Scientist: How does a binder grip a greasy patch ringed by charged and polar side chains? That is the problem posed by this site on a glyoxalase-related protein domain-containing protein from Deinococcus.

The target sequence is: MNSDPQSVRDVKARARAIHDELKRQGHADVAYGNCLHQVAVQDGYRNWHTYSAKLRADAGLSKVKRTA

The starting nanobody is: QVQLQESGGGLVQAGGSLRLSCAASGTLSFMVSDGWYRQAPGKERELVASILFNILLSYADSVKGRFTISRDNAKNTVYLQMNSLKPEDTAVYYCAVLVFPSFTGSDLKSYWGQGTQVTVSS

The predicted pose of the binder on its target:
Amino acid sequence: MNSDPQSVRDVKARARAIHDELKRQGHADVAYGNCLHQVAVQDGYRNWHTYSAKLRADAGLSKVKRTA
Amino acid sequence: QVQLQESGGGLVQAGGSLRLSCAASGTLSFMVSDGWYRQAPGKERELVASILFNILLSYADSVKGRFTISRDNAKNTVYLQMNSLKPEDTAVYYCAVLVFPSFTGSDLKSYWGQGTQVTVSS
């Protein structure tokens, strides 16, 4: 079901925490995707697509090094 | 530590205007949200206006078209311009911020002001 590497899962968890807290404070109009975007920007990337691609590439390199 | 101080409240006649300010002092990290809330006697606190991620503005239905939220980043100050005030707007107004920790990595932090009274007479 979920093939995300742990690095991607960790970033998604941060975004989920932000989303949950904003909803608790009454910000009903915030979407989870906006939270993901802002986490990516904070981590130095233009958007979530770019950030997740980098994280997945790094995870693939670690797997190759480990099996080599 | 972030400390928030509201100001600009007071007594005003219906139809009048007030501008609330919320000045932040202390060390700031990345701001997730700025919000204005209000609580009238015997009522639950409600979100009045917010800025999310510096770009998403939201207003309670009861204040749309009359109130405007804005921020001056140079002064670390968020404002609520309240026009066409009604007796129903009478409340203690609170500002709040939610700060997103960066790579320095801590839990999200919420900071709240002490509140400023707004009283609108008929």
């Amino acid at each position: 079901m979920n093939s995300d590497p742990q690095s991607v899962r960790d970033v998604k968890a941060r975004a989920r925490a932000i989303h949950d807290e904003l909803k608790r404070q009454g910000h009903a109009d915030v979407a989870y995707g906006n939270c993901l975007h802002q986490v990516a920007v904070q981590d130095g990337y233009r958007n979530w697509h770019t950030y997740s691609a980098k994280l997945r590439a790094d995870a693939g390199l670690s797997k190759v090094k480990r099996t080599a | 530590q972030v400390q928030l101080q509201e100001s600009g409240g007071g007594l005003v006649q219906a139809g009048g205007s007030l501008r609330l300010s919320c000045a932040a002092s202390g060390t700031l990290s990345f701001m997730v949200s700025d919000g204005w809330y209000r609580q009238a006697p015997g009522k639950e606190r409600e979100l009045v206006a917010s800025i999310l991620f510096n770009i998403l503005l939201s207003y309670a239905d009861s204040v749309k078209g009359r109130f405007t939220i804005s921020r001056d980043n140079a002064k670390n100050t968020v404002y609520l311009q309240m026009n066409s005030l009604k007796p129903e707007d009478t409340a203690v107004y609170y500002c709040a911020v939610l700060v997103f920790p960066s790579f320095t990595g801590s839990d999200l932090k919420s900071y709240w002001g002490q509140g400023t009274q707004v009283t609108v007479s008929s």

Colleague: All structures and binding changes here come from computation, not laboratory measurement. Numbering runs sequentially along each chain. Changed residues are the binder's, and those they touch are the target's.

Scientist: Take asparagine in place of Phe30, isoleucine for Val32, serine for Phe103 and lysine for Ser106. Phe30 rests on Gln42, Val32 on Ile18 and Leu22, and Phe103 on Asp43; Ser106 has no lasting contact.

Colleague: The modelled interface improves, making this the reference. Ile32 keeps both partners, Asn30 only grazes Gln42, and residues 103 and 106 make no stable contact. The binder's Phe53 loses Leu22. Isoleucine may fill the hydrophobic patch better, but no change is isolated.

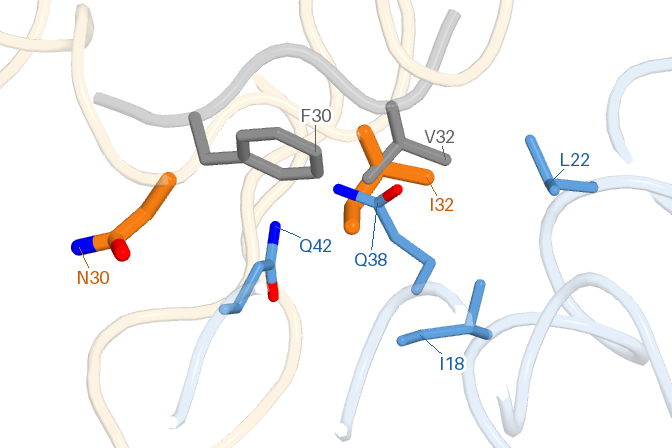
Positions 30 and 32 changing to asparagine and isoleucine near Ile18, Leu22 and Gln42, with old side chains gray, new ones orange and target residues blue. The close-ups each come from a single predicted structure, whose polar contacts are dashed; some don't hold up in repeat predictions, and the text doesn't count them.

Scientist: What about aspartate in place of Ser33, tryptophan for Phe53, arginine for Ser103 and glycine for Ser110? Ser33 brushes Leu22 and Gln25, Phe53 lies against Cys35 and Gln38, and Ser110 hydrogen-bonds to Gln25.

Colleague: Predicted binding is reduced, and the nanobody cannot be placed reliably. Tryptophan may be too bulky there, or aspartate unwelcome beside Leu22.

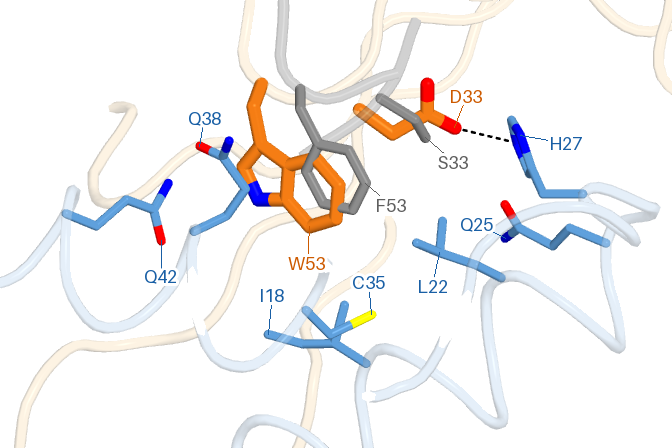
Tryptophan at 53 and aspartate at 33, with Leu22, Gln25, Cys35 and Gln38.

Scientist: And glycine in place of Ser33, threonine for Ser50, methionine for Leu52 and isoleucine for Leu108? Ser50 grazes His27, Leu52 leans on it, and Leu108 covers Ile18 and Glu21.

Colleague: The modelled interface deteriorates sharply, leaving no dependable pose. Even conservative changes alter shape, so isoleucine's earlier branching could matter.

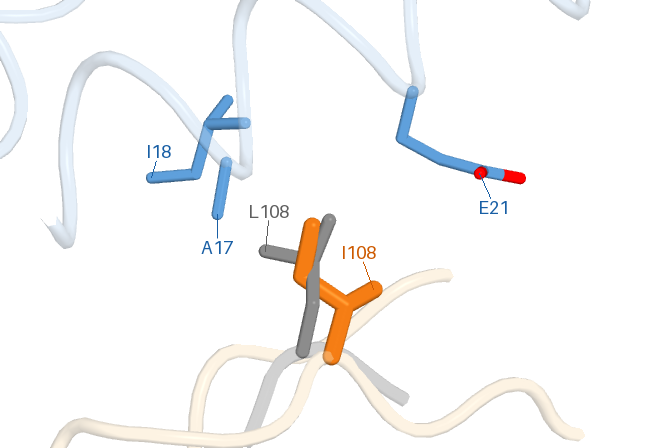
Isoleucine replacing Leu108 beside Ala17, Ile18 and Glu21.

Scientist: Suppose glycine goes in place of both Ser33, beside Leu22 and Gln25, and the unengaged Ser103?

Colleague: That is expected to be a weaker binder. Gly33 loses contact, although Gly103's backbone hydrogen-bonds to Arg14 and the binder's Ser110 gains a bond to Glu21. Added loop flexibility may outweigh those bonds.

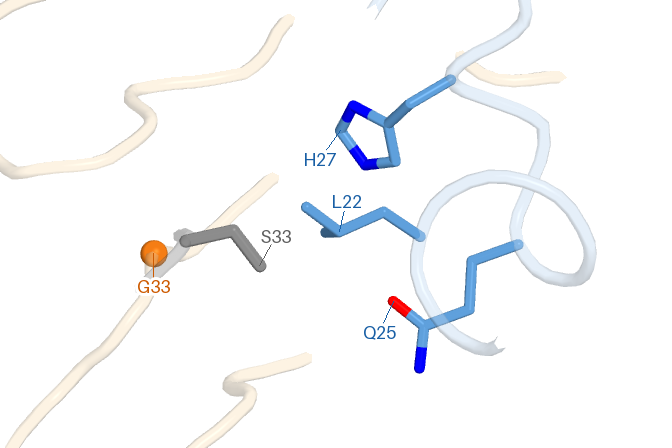
Glycine replacing Ser33 near Leu22, Gln25 and His27.

Scientist: How about threonine in place of Leu52, leucine for Phe53, tyrosine for Ser103 and tryptophan for Leu108? The leucines touch His27, Ile18 and Glu21, and Phe53 touches Cys35 and Gln38.

Colleague: This is predicted to impair binding severely, with no trustworthy placement. Reshaping three hydrophobic contacts together probably spoils the fit.

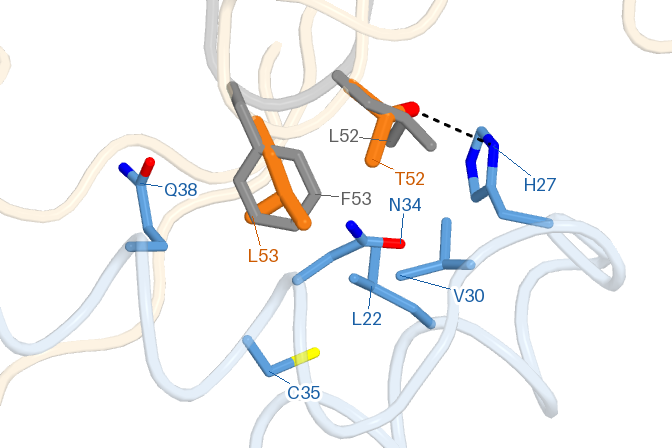
Leucine at 53 and threonine at 52, with His27, Cys35 and Gln38.

Scientist: What of threonine in place of Ser33, at Leu22 and Gln25, with asparagine for Ser102, which skims Arg14?

Colleague: The pair is predicted to diminish binding. Thr33 settles against Leu22, while Asn102 loses Arg14. Either crowding at 33 or that lost touch could be responsible.

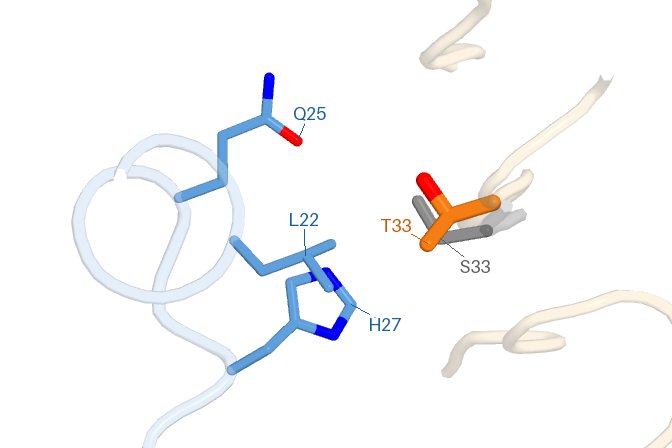
Threonine replacing Ser33 near Leu22, Gln25 and His27.

Scientist: Consider aspartate in place of Ser29, which has no regular partner, and arginine for Leu52, which rests on His27.

Colleague: Predicted binding is improved, and this becomes the reference. Arg52 hydrogen-bonds to His27, lies along it and Val30, and forms a salt bridge with the target's Asp29. The binder's Phe53 regains Leu22. Arginine's long stem and charged tip seem to suit this target loop. The binder's new aspartate makes no lasting contact, though it could contribute.

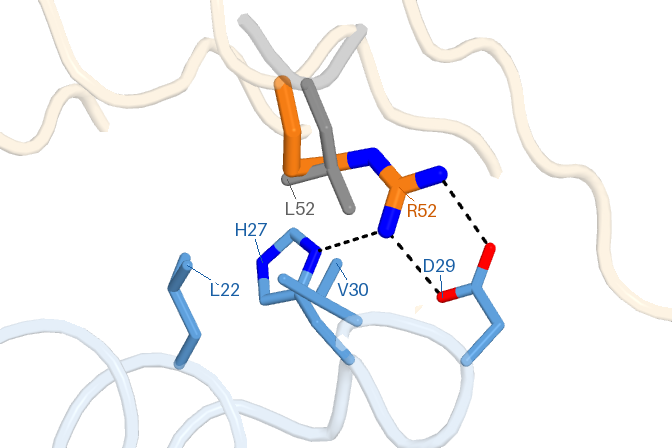
Arginine replacing Leu52 beside the target's His27, Asp29 and Val30.

Scientist: And serine in place of Phe53, with glycine for Leu108? Phe53 now touches Ile18, Leu22, Val30, Asn34, Cys35 and Gln38, while Leu108 covers Ala17, Ile18 and Glu21.

Colleague: A much weaker binder is expected, and its position is uncertain. Both changes strip away nonpolar bulk that presumably shields the target's helices from water.

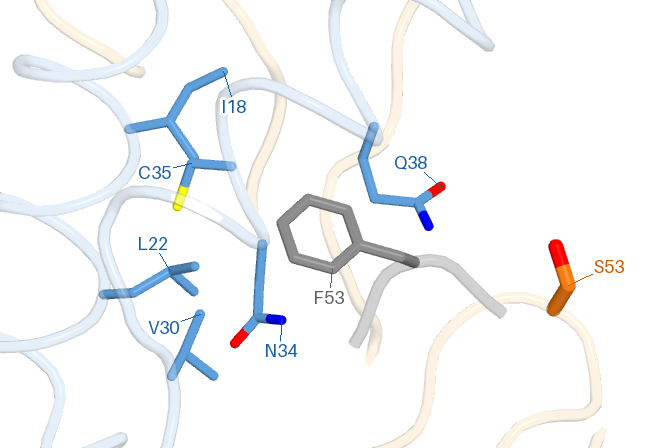
Serine replacing Phe53 near Leu22, Cys35 and Gln38, with the variant laid onto the earlier pose.

Scientist: What about glutamate in place of Ser50, leucine for Arg52, tyrosine for Phe53 and isoleucine for Leu98? Ser50 skims His27, Arg52 and Phe53 hold the contacts just described, and Leu98 meets Glu21 and Leu22.

Colleague: Predicted binding falls steeply, without a credible pose. Leucine cannot make the salt bridge, and glutamate may repel the target's Asp29. Tyrosine's own effect is unresolved.

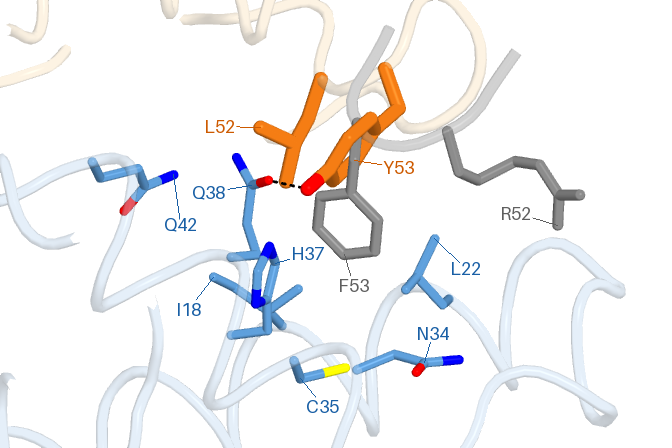
Tyrosine at 53 and leucine at 52, with Leu22, Asn34, Cys35 and Gln38.

Scientist: Take aspartate in place of Ile32 and threonine for Phe53, both of which touch Ile18 and Leu22.

Colleague: The modelled interface deteriorates greatly, and no arrangement is convincing. Burying a charge against those hydrocarbon side chains is probably costly, as is losing the ring.

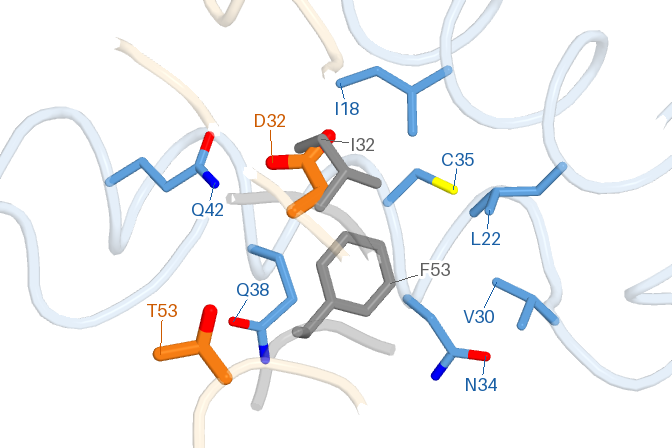
Threonine at 53 and aspartate at 32 near Ile18 and Leu22, with the variant laid onto the earlier pose.

Scientist: How about methionine in place of Leu56, which lacks a stable partner, and threonine for Phe100, which lies against Arg14 and Ile18?

Colleague: Together they are predicted to boost binding, giving a new reference. Met56 reaches Asn34, while Thr100 merely brushes Gln42. Methionine's flexible reach may help, and the ring at 100 appears dispensable.

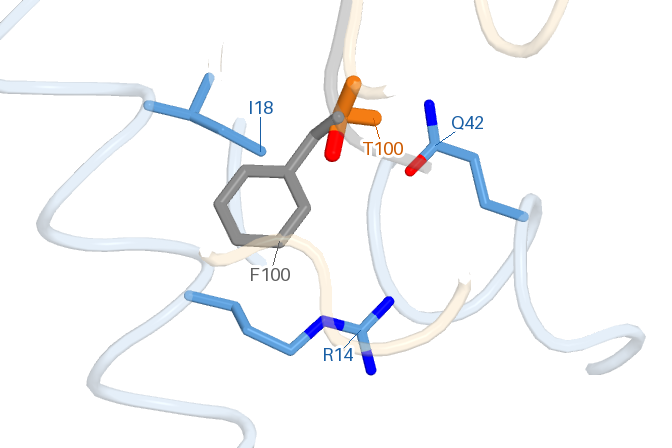
Threonine replacing Phe100 near Arg14, Ile18 and Gln42.

Scientist: And glycine in place of the unengaged Asn54, with asparagine for Ser110, which hydrogen-bonds to Gln25?

Colleague: Predicted binding is reduced. Asn110 bonds to both Glu21 and Gln25, and Gly54 stays unengaged, so the contacts don't explain the decline.

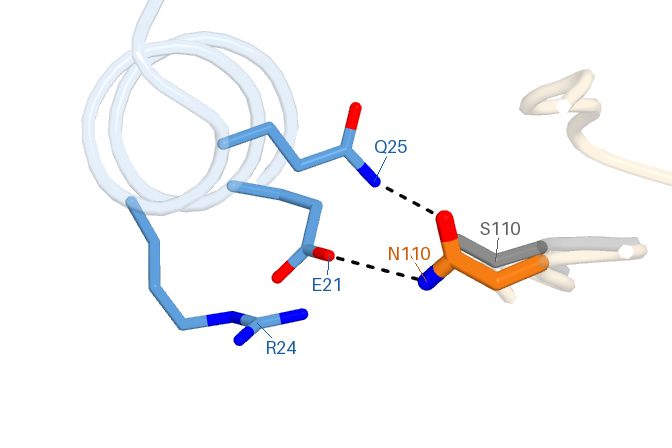
Asparagine replacing Ser110 beside Glu21, Arg24 and Gln25.

Scientist: Suppose asparagine in place of Ser110, Gln25's partner, comes instead with proline for Asp107, which has no persistent contact?

Colleague: The modelled interface deteriorates. Asn110 makes the same bonds and Pro107 stays unengaged, but the binder's Tyr37 loses its hydrogen bond to Gln25's backbone. Asparagine is common to both designs, suggesting that serine fits better.

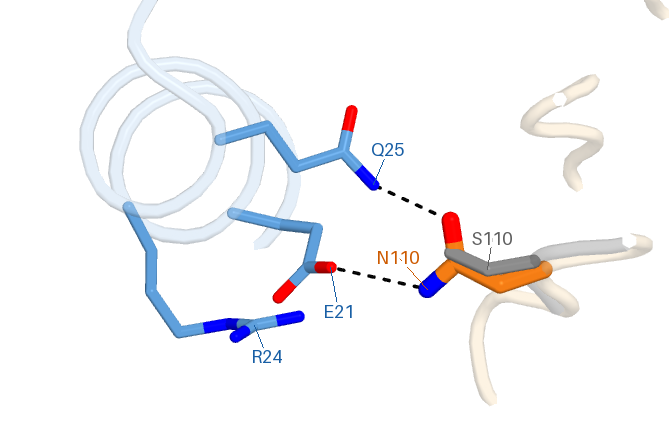
Asparagine in place of Ser110, with Glu21, Arg24 and Gln25.

Scientist: What about methionine in place of Phe53, valine for Met56, serine for Leu98 and tryptophan for Thr104? Phe53 spans Leu22 to Gln38, Met56 touches Asn34, Leu98 meets Glu21 and Leu22, and Thr104's backbone bonds to Arg14.

Colleague: They are predicted to diminish binding greatly, leaving the placement unresolved. Losing two nonpolar partners of Leu22 is a plausible cause.

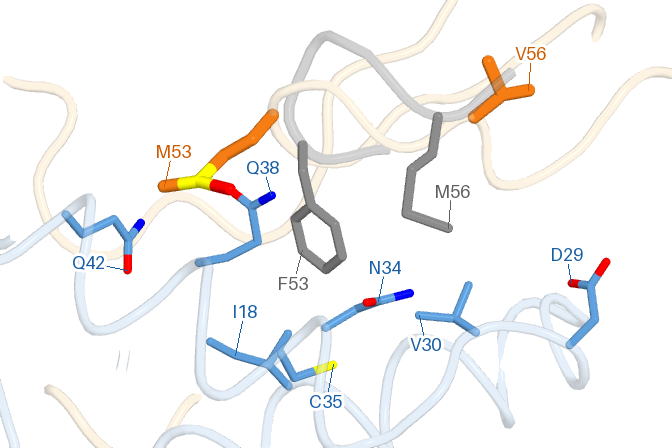
Methionine at 53 and valine at 56, with Val30, Asn34, Cys35 and Gln38.

Scientist: And histidine in place of Ser33, which grazes Leu22, Gln25 and His27, with aspartate for Thr104, bonded through its backbone to Arg14?

Colleague: That is expected to be a far weaker binder. Yet His33 presses against Leu22 and His27 and hydrogen-bonds to Gln25, while Asp104 keeps the backbone bond. These contacts don't account for the loss, though burying histidine might carry a cost.

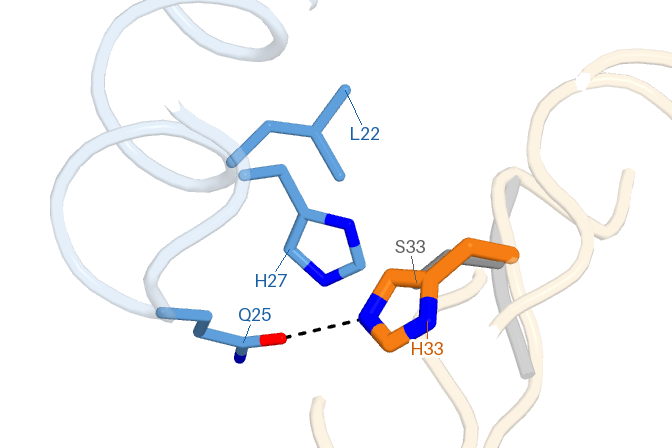
Histidine replacing Ser33 among Leu22, Gln25 and His27.

Scientist: Consider valine in place of Phe53, phenylalanine for Ser58, glycine for Leu108 and arginine for Ser110. Phe53 sits by Leu22 and Cys35, Ser58 skims the target's Asp29, Leu108 covers Ala17, Ile18 and Glu21, and Ser110 bonds to Gln25.

Colleague: Predicted binding is heavily reduced, with no reliable pose. Shrinking residues 53 and 108 probably leaves gaps again.

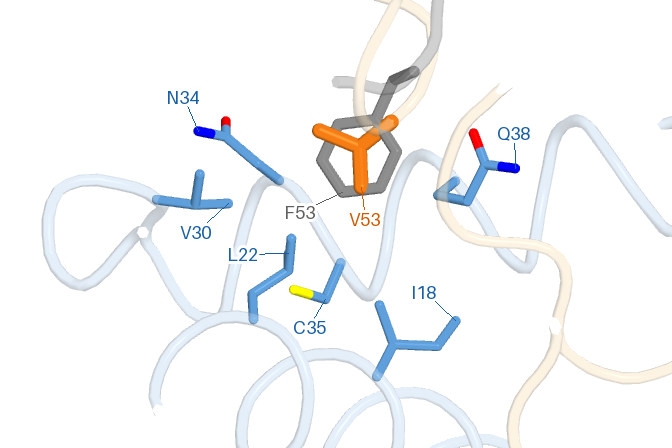
Valine replacing Phe53 near Leu22, Val30, Cys35 and Gln38.

Scientist: Which design is best overall?

Colleague: The reference that gained Met56 and Thr100, which also carries Asp29, Asn30, Ile32, Arg52, Ser103 and Lys106. Its predicted binding is far better than the starting nanobody's, with moderate confidence in the interface.

Its sequence is: QVQLQESGGGLVQAGGSLRLSCAASGTLDNMISDGWYRQAPGKERELVASIRFNIMLSYADSVKGRFTISRDNAKNTVYLQMNSLKPEDTAVYYCAVLVTPSSTGKDLKSYWGQGTQVTVSS

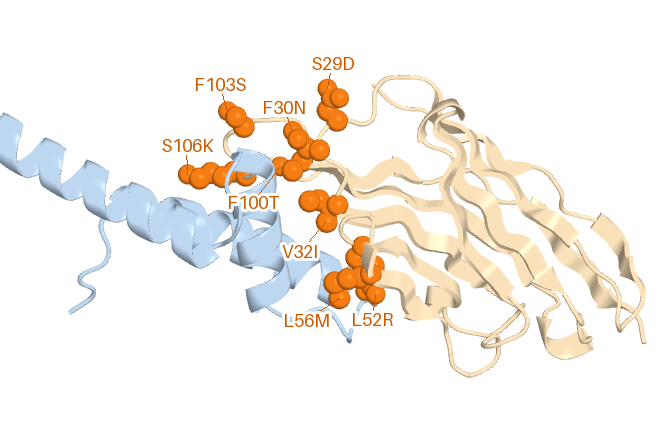
The final complex, with the target pale blue, the binder pale orange and side chains that differ from the start as orange spheres.

Scientist: So what does this target want from a binder?

Colleague: The predictions favor nonpolar side chains around the target's Ile18 and Leu22, supplied by Ile32, Leu98, Leu108 and Phe53, whose ring also reaches Cys35 and Gln38. At the rim they favor Arg52 against the target's His27, Asp29 and Val30, and flexible Met56 against Asn34. The binder's Tyr37 and Ser110 hydrogen-bond to Gln25, and Thr104's backbone to Arg14.

They disfavor putting charge into the hydrophobic center, or adding contacts for their own sake at 33 and 110, where small, polar serine fares best. Every design replacing Phe53, Leu98 or Leu108 loses a dependable pose, so the predictions favor keeping all three, although none is changed alone.